Designing a minibinder against an AXH domain-containing protein

A tryptophan on a strand of the target meets side chains from two of the binder's helices. Around it lie further aromatic rings, loops and a few charged residues. The target is an AXH domain-containing protein from the Parcubacteria group, and the binder is a helical miniprotein of 89 residues. All structures and effects here come from computation, with none measured by experiment.

Target sequence: MTKRYKVRSKVVLWPGEQGAWHFAYVDKKQSALIRERYKGPRRGFGGIRVAVTLGKTKWETSIFPHKLSGTYLLPLKASIRRAEGIGADDTITFTLDIS

Starting binder: SDELEDRQFFAFSFFVGFGEAILDNVEKDKKKVKELRKMFLELAKEFPSVAKLVANFLIHEVRVLVKDPKRKAAQIKILKEVLEEVKSQ

Each mutant makes replacements in the current lead, initially the starting binder, and is compared with it. Replacements carry forward only when a mutant takes the lead.

Problem: Binder Glu20 hydrogen-bonds to the backbone of target Lys67 and Leu68, while Val50 rests on that tryptophan, target Trp21. What does E20F/V50Y do?

Solution: Computed binding goes down, and the binder cannot be placed reliably. Phenylalanine cannot make glutamate's hydrogen bonds, a plausible cost, though Tyr50 may contribute.

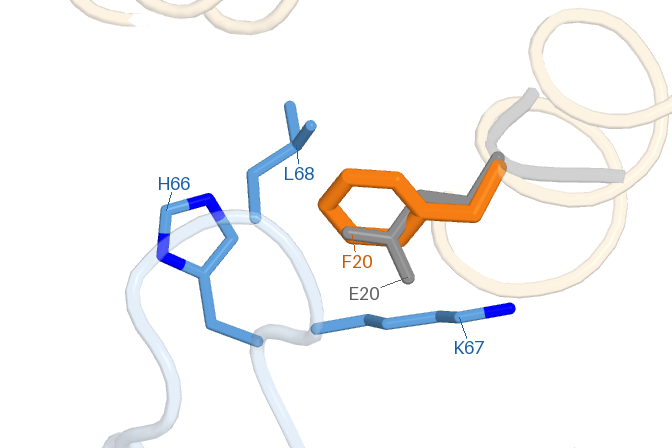
E20F laid onto the earlier design's pose, with the old side chain gray, the new one orange, and target His66, Lys67 and Leu68 blue. The close-ups each come from a single predicted structure, whose polar contacts are dashed; the text goes by what most predictions agree on, which may be fewer bonds.

Problem: In the binder's first helix, Ser13 lies against target Phe64, and Phe18 against target Phe45. How does S13G/F18I fare?

Solution: The modelled interface improves greatly, making this the current lead. Gly13 only grazes Phe64, while Ile18 and now binder Met39 touch Phe45. Binder Leu23 reaches target Leu68, and the Leu53 backbone bonds to target Trp14. The smaller pair may let the helices settle closer.

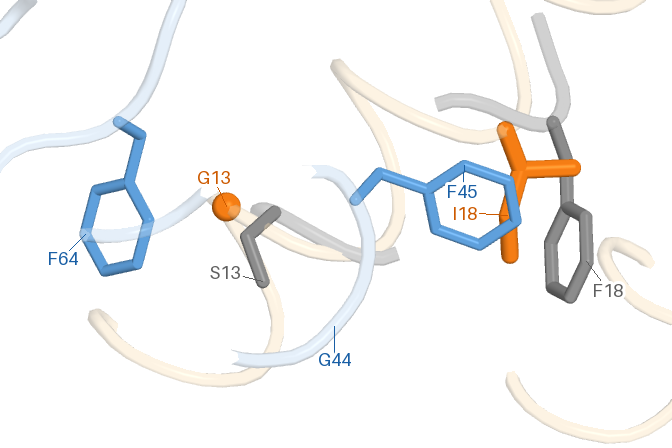
S13G/F18I with target Gly44, Phe45 and Phe64.

Problem: Binder Glu5 touches target Lys77 and bonds to the Ala78 backbone; Glu61, in the third helix, bonds to target Tyr25 and touches His66. What follows from E5V/E61V?

Solution: The mutant comes out far behind in the prediction, with no dependable pose. Valine offers neither hydrogen bond, and either loss could matter.

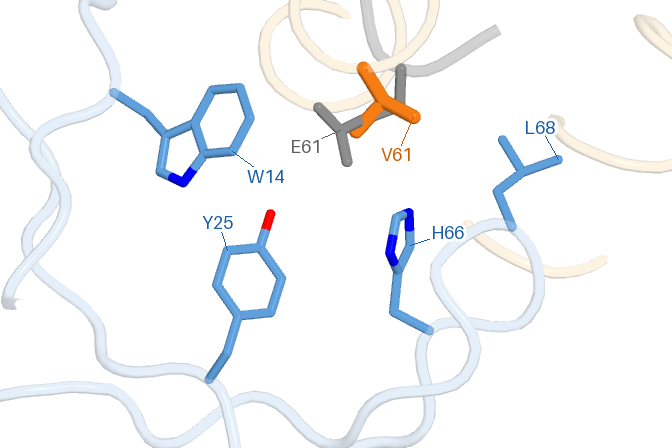
E61V with target Tyr25 and His66.

Problem: Binder Asp6 brushes target Lys77, and Ser49 hydrogen-bonds to target Glu17. What about D6W/S49L?

Solution: Computed binding drops sharply, and the binder's placement is uncertain. Hydrophobic side chains probably suit these charged neighbours poorly.

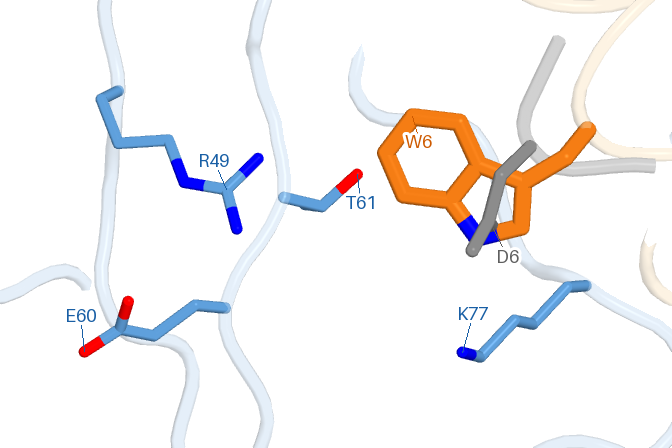
D6W with target Arg49, Glu60, Thr61 and Lys77.

Problem: Met39, in the binder's second helix, contacts target Phe45, while Val62 hardly reaches target Leu68. How does M39V/V62F compare?

Solution: The modelled interface deteriorates. Phe62 now lies against Leu68, but binder Leu23 loses that partner and Val39 falls short of Phe45. The losses apparently outweigh the gain.

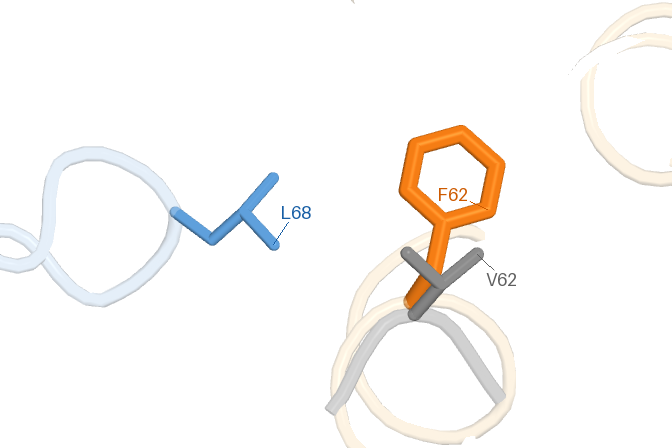
V62F with target Leu68.

Problem: Binder Asp24 only skims target Lys67, and Glu61 engages target Tyr25 and His66. What does D24E/E61S do?

Solution: The pair is predicted to strengthen binding and joins the current lead. Glu24 forms a salt bridge with Lys67, and Ser61 hydrogen-bonds to His66, although binder Leu23 leaves target Leu68. The longer acid, the compact hydroxyl or both may be responsible.

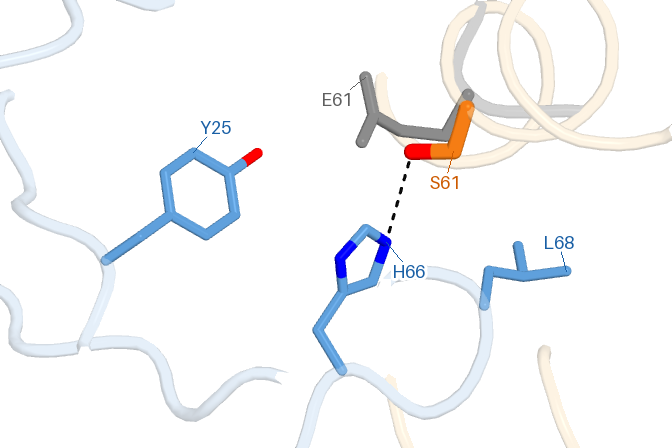
E61S with target Tyr25, His66 and Leu68.

Problem: Binder Phe10 grazes target Arg43 and Phe64, and Ser61 bonds to target His66. How does F10W/S61M fare?

Solution: The modelled interface deteriorates badly, leaving no trustworthy pose. Losing the serine hydroxyl is one possible cause, and tryptophan's bulk another.

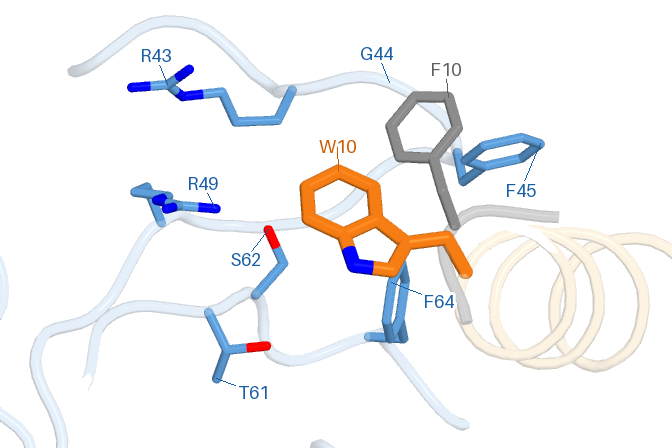
F10W with target Arg43, Phe45 and Phe64.

Problem: Binder Phe9 sits among target Trp21, Pro75, Leu76 and Lys77, while Ser61 holds target His66. What happens with F9M/S61F?

Solution: Computed binding goes far down. Met9 keeps all those partners except Leu76, and Phe61 touches His66 without a hydrogen bond. Packing may be a poor substitute for that bond, though neither replacement is isolated.

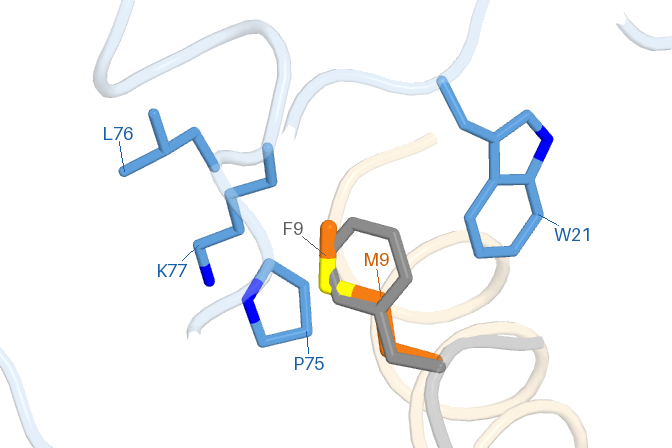
F9M with target Trp21, Pro75, Leu76 and Lys77.

Problem: S61L changes only the binder serine bonded to target His66. What is the effect?

Solution: It is predicted to weaken binding greatly, and no convincing pose emerges. Position 61 alone can thus account for a large loss. Together with the valine, methionine and phenylalanine mutants, this suggests it needs a polar side chain.

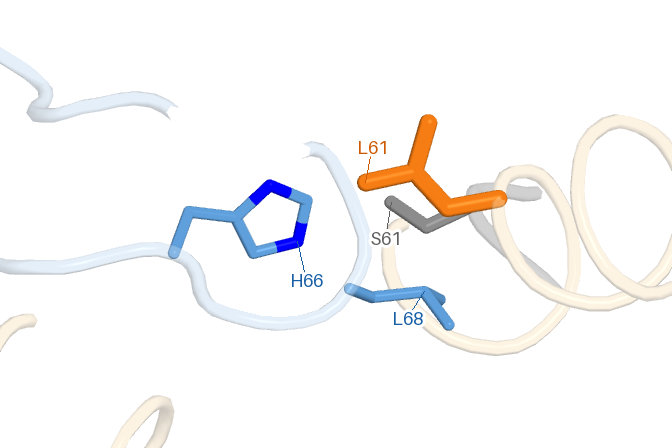
S61L with target His66 and Leu68.

Problem: Binder Gly17, in the first helix, makes faint contact with target Phe45. What does G17R do?

Solution: The prediction puts it far behind. Arg17 bonds to the target Gly44 backbone and, along with binder Phe10, meets Phe45. However, binder Ile18 and Met39 lose that ring, so the long arginine probably disrupts better packing than it supplies.

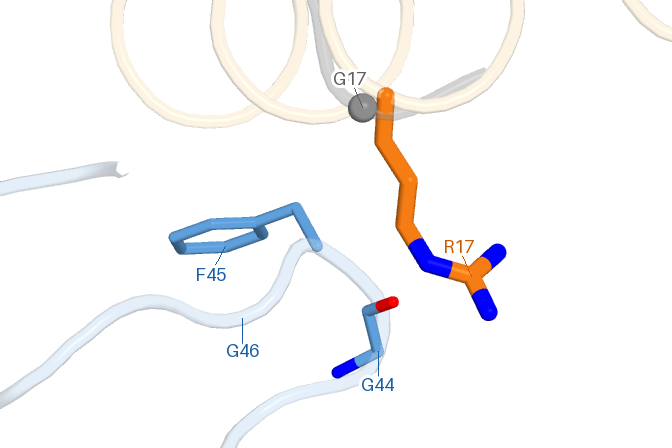
G17R with target Gly44, Phe45 and Gly46.

Problem: Binder Lys52 forms a salt bridge with target Glu17, and Phe57 nestles among target Trp14, Phe23, His66 and Leu73. How does K52Y/F57Y compare?

Solution: Computed binding goes down. Tyr57 hydrogen-bonds to target Trp14 and Tyr25 but leaves His66 and Leu73. Tyr52 merely touches Glu17, which also loses its bond to binder Ser49. The new bonds seem not to repay these losses.

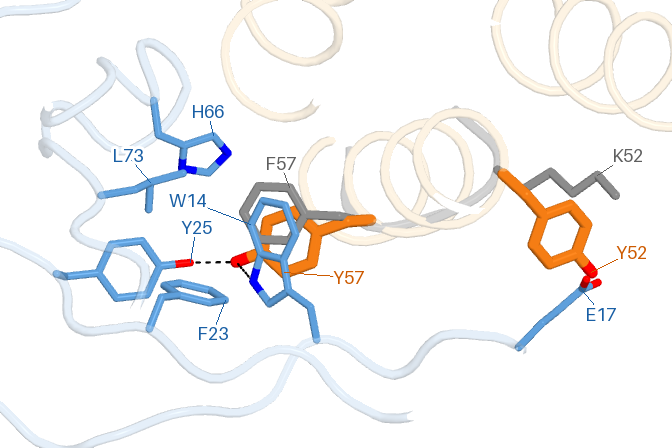
K52Y/F57Y with target Trp14, Glu17, Phe23 and Tyr25.

Problem: Binder Val16 skims target Pro65 and His66, and His60 leans on target Trp14. What follows from V16F/H60M?

Solution: The modelled interface deteriorates severely. Phe16 presses against target Pro65, His66 and Leu73, while Met60 finds no lasting partner. Crowding at 16 or the missing ring at 60 could explain it.

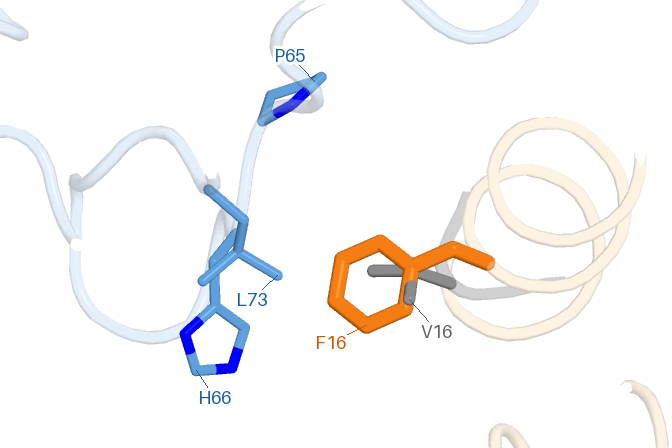
V16F with target Pro65, His66 and Leu73.

Problem: Binder Glu5, early in the first helix, contacts target Lys77 and the Ala78 backbone. What about E5P?

Solution: This replacement is predicted to weaken binding. Pro5 holds neither contact and, lacking a backbone amide hydrogen, may also unsettle the helix.

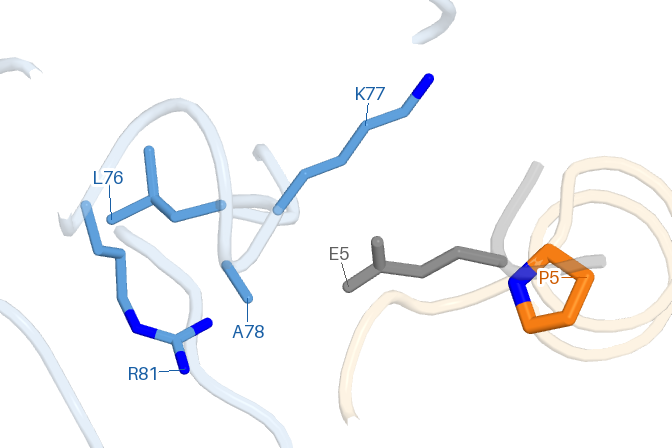
E5P with target Lys77 and Ala78.

Problem: Binder Glu5 bonds to the target backbone at Ala78, and Glu20 does so at Lys67 and Leu68. How does E5D/E20D fare?

Solution: It comes out far behind in the prediction. Asp5 has no stable contact, Asp20 keeps only Lys67, and binder Gln8 and Phe9 leave target Trp21. With charge unchanged, aspartate's shorter reach is the likely cause.

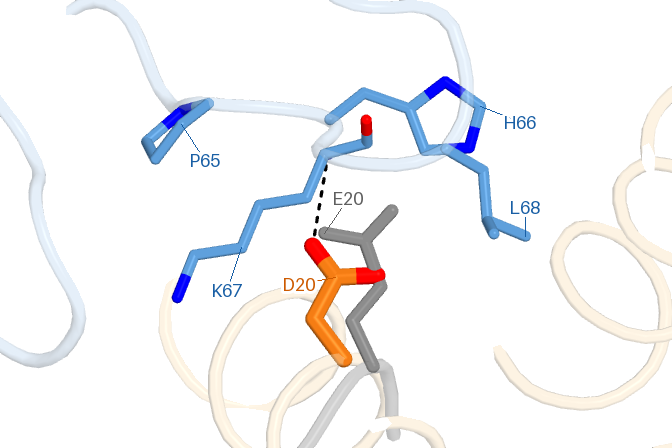
E20D with target His66, Lys67 and Leu68.

Problem: Binder Leu53, in the third helix, lies against target Trp14 and Trp21. What does L53D do?

Solution: Computed binding goes up, and the mutant becomes the current lead. Asp53 retains the backbone bond to Trp14, touches target Gly16, and hydrogen-bonds to target Trp21 and the Glu17 backbone. Tryptophan rings and backbone amides both offer NH donors, which probably explains why a carboxylate suits this seemingly greasy spot.

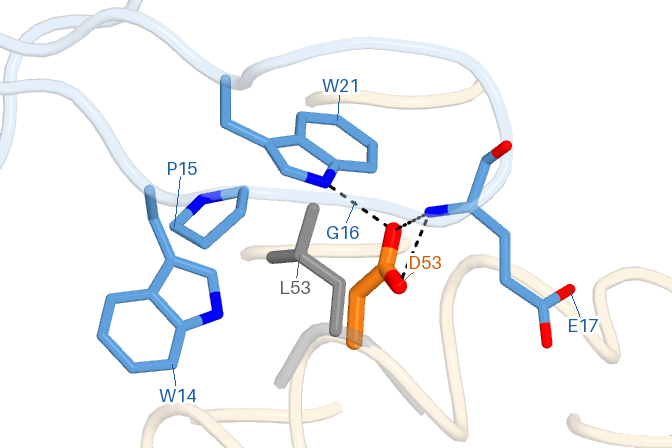
L53D with target Trp14, Gly16, Glu17 and Trp21.

Problem: Binder Phe14 covers the target loop at Gly44 and Phe45. What happens with F14S?

Solution: Computed binding is about the same, so the current lead stays. Ser14 scarcely reaches the loop, and binder Phe10 takes over from Phe12 on target Phe64. The ring at 14 appears dispensable.

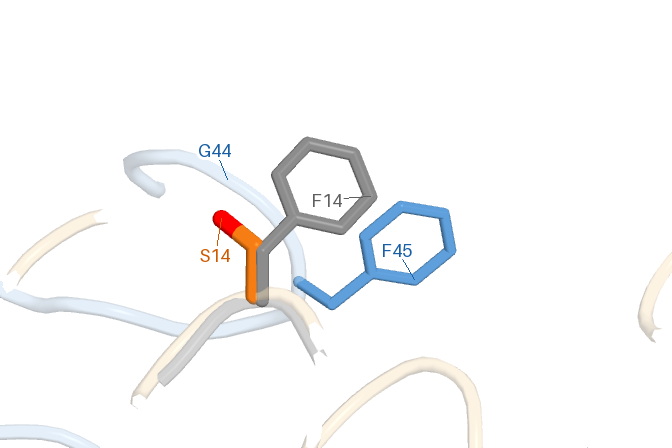
F14S with target Gly44 and Phe45.

Problem: Binder Phe9 now contacts target Trp21, Phe23, Pro75, Leu76 and Lys77. How does F9A compare?

Solution: The prediction is roughly level, and Phe9 is retained. Ala9 touches only Pro75, so the contacts do not explain this tolerance. It does hint that Phe61 was the main liability in F9M/S61F.

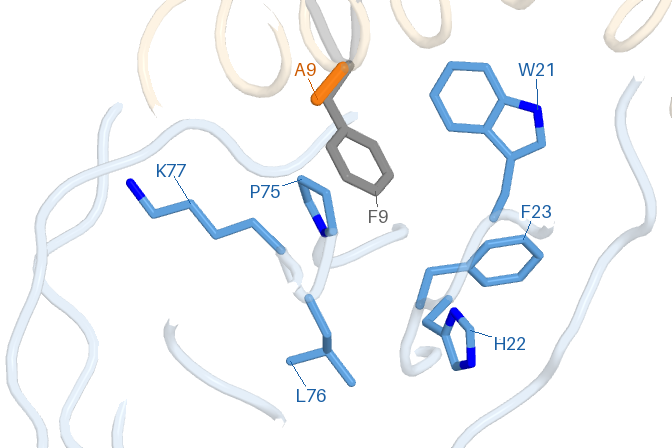
F9A with target Trp21, Phe23 and Pro75.

Problem: Binder Ala21 brushes target Phe45, and Glu24 pairs with target Lys67. What follows from A21E/E24N?

Solution: The modelled interface holds about steady, and the current lead is unchanged. Asn24 disengages, while Glu21 meets Phe45 and takes over the salt bridge, which probably compensates.

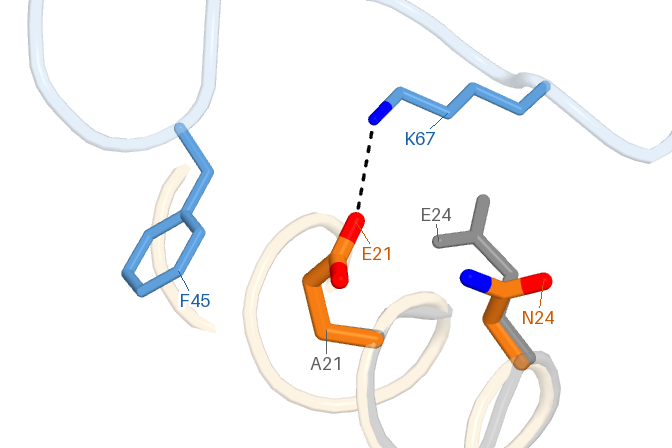
A21E/E24N with target Phe45 and Lys67.

Problem: Binder Ser49 hydrogen-bonds to target Glu17, and Asp53 to target Trp14, Glu17 and Trp21. What does S49W/D53M do?

Solution: Computed binding falls steeply. Trp49 rests on target Gln18 and Trp21, and Met53 on both target tryptophans, but all those hydrogen bonds vanish. Bulk seems unable to stand in for polar contacts here.

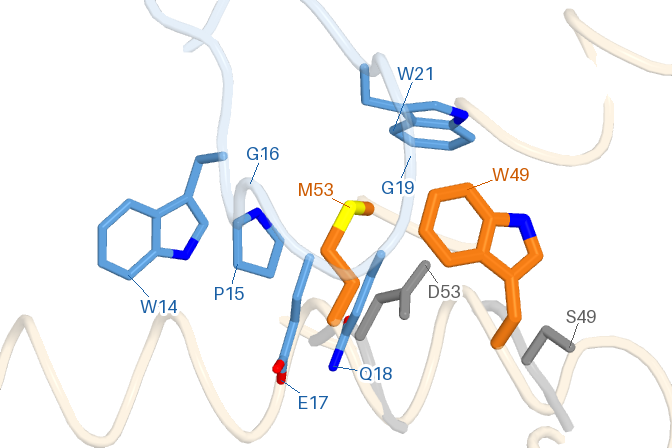
S49W/D53M with target Trp14, Glu17, Gln18 and Trp21.

The best design overall carries S13G/F18I/D24E/L53D/E61S. It comes out far ahead of the start in the prediction, with a confidently modelled interface.

Final binder: SDELEDRQFFAFGFFVGIGEAILENVEKDKKKVKELRKMFLELAKEFPSVAKDVANFLIHSVRVLVKDPKRKAAQIKILKEVLEEVKSQ

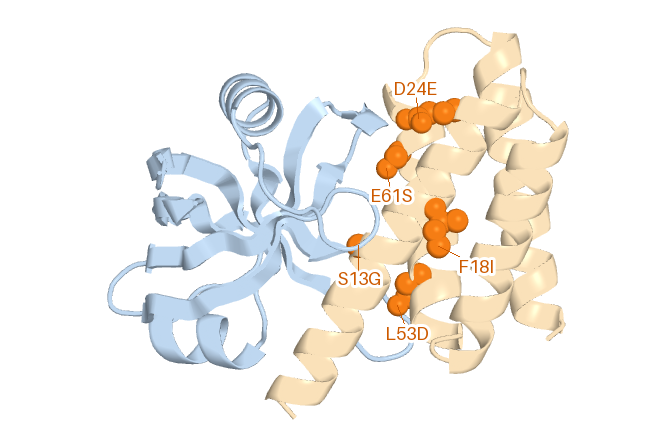
The final complex, with the target pale blue, the binder pale orange and side chains that differ from the start as orange spheres.

The predictions favor a binder that combines aromatic packing with well-placed polar groups. Binder Phe12, Phe57 and His60 cover the aromatic patch around target Trp14 and Trp21, while Ile18 and Met39 meet target Phe45, with glycine at 13 and 17 apparently leaving room. Glutamates at binder positions 5 and 20 reach the target backbone, and another at 24 or 21 pairs with target Lys67. Binder Ser49, Lys52 and Asp53 hold the target's Glu17 loop, and Ser61 bonds to target His66.

The rings at binder positions 9 and 14 can each be removed at little predicted cost. The predictions argue against hydrophobic side chains at 61, arginine at 17, proline at 5, shortening both backbone-binding glutamates, and trading hydrogen bonds for bulk at 49 and 53.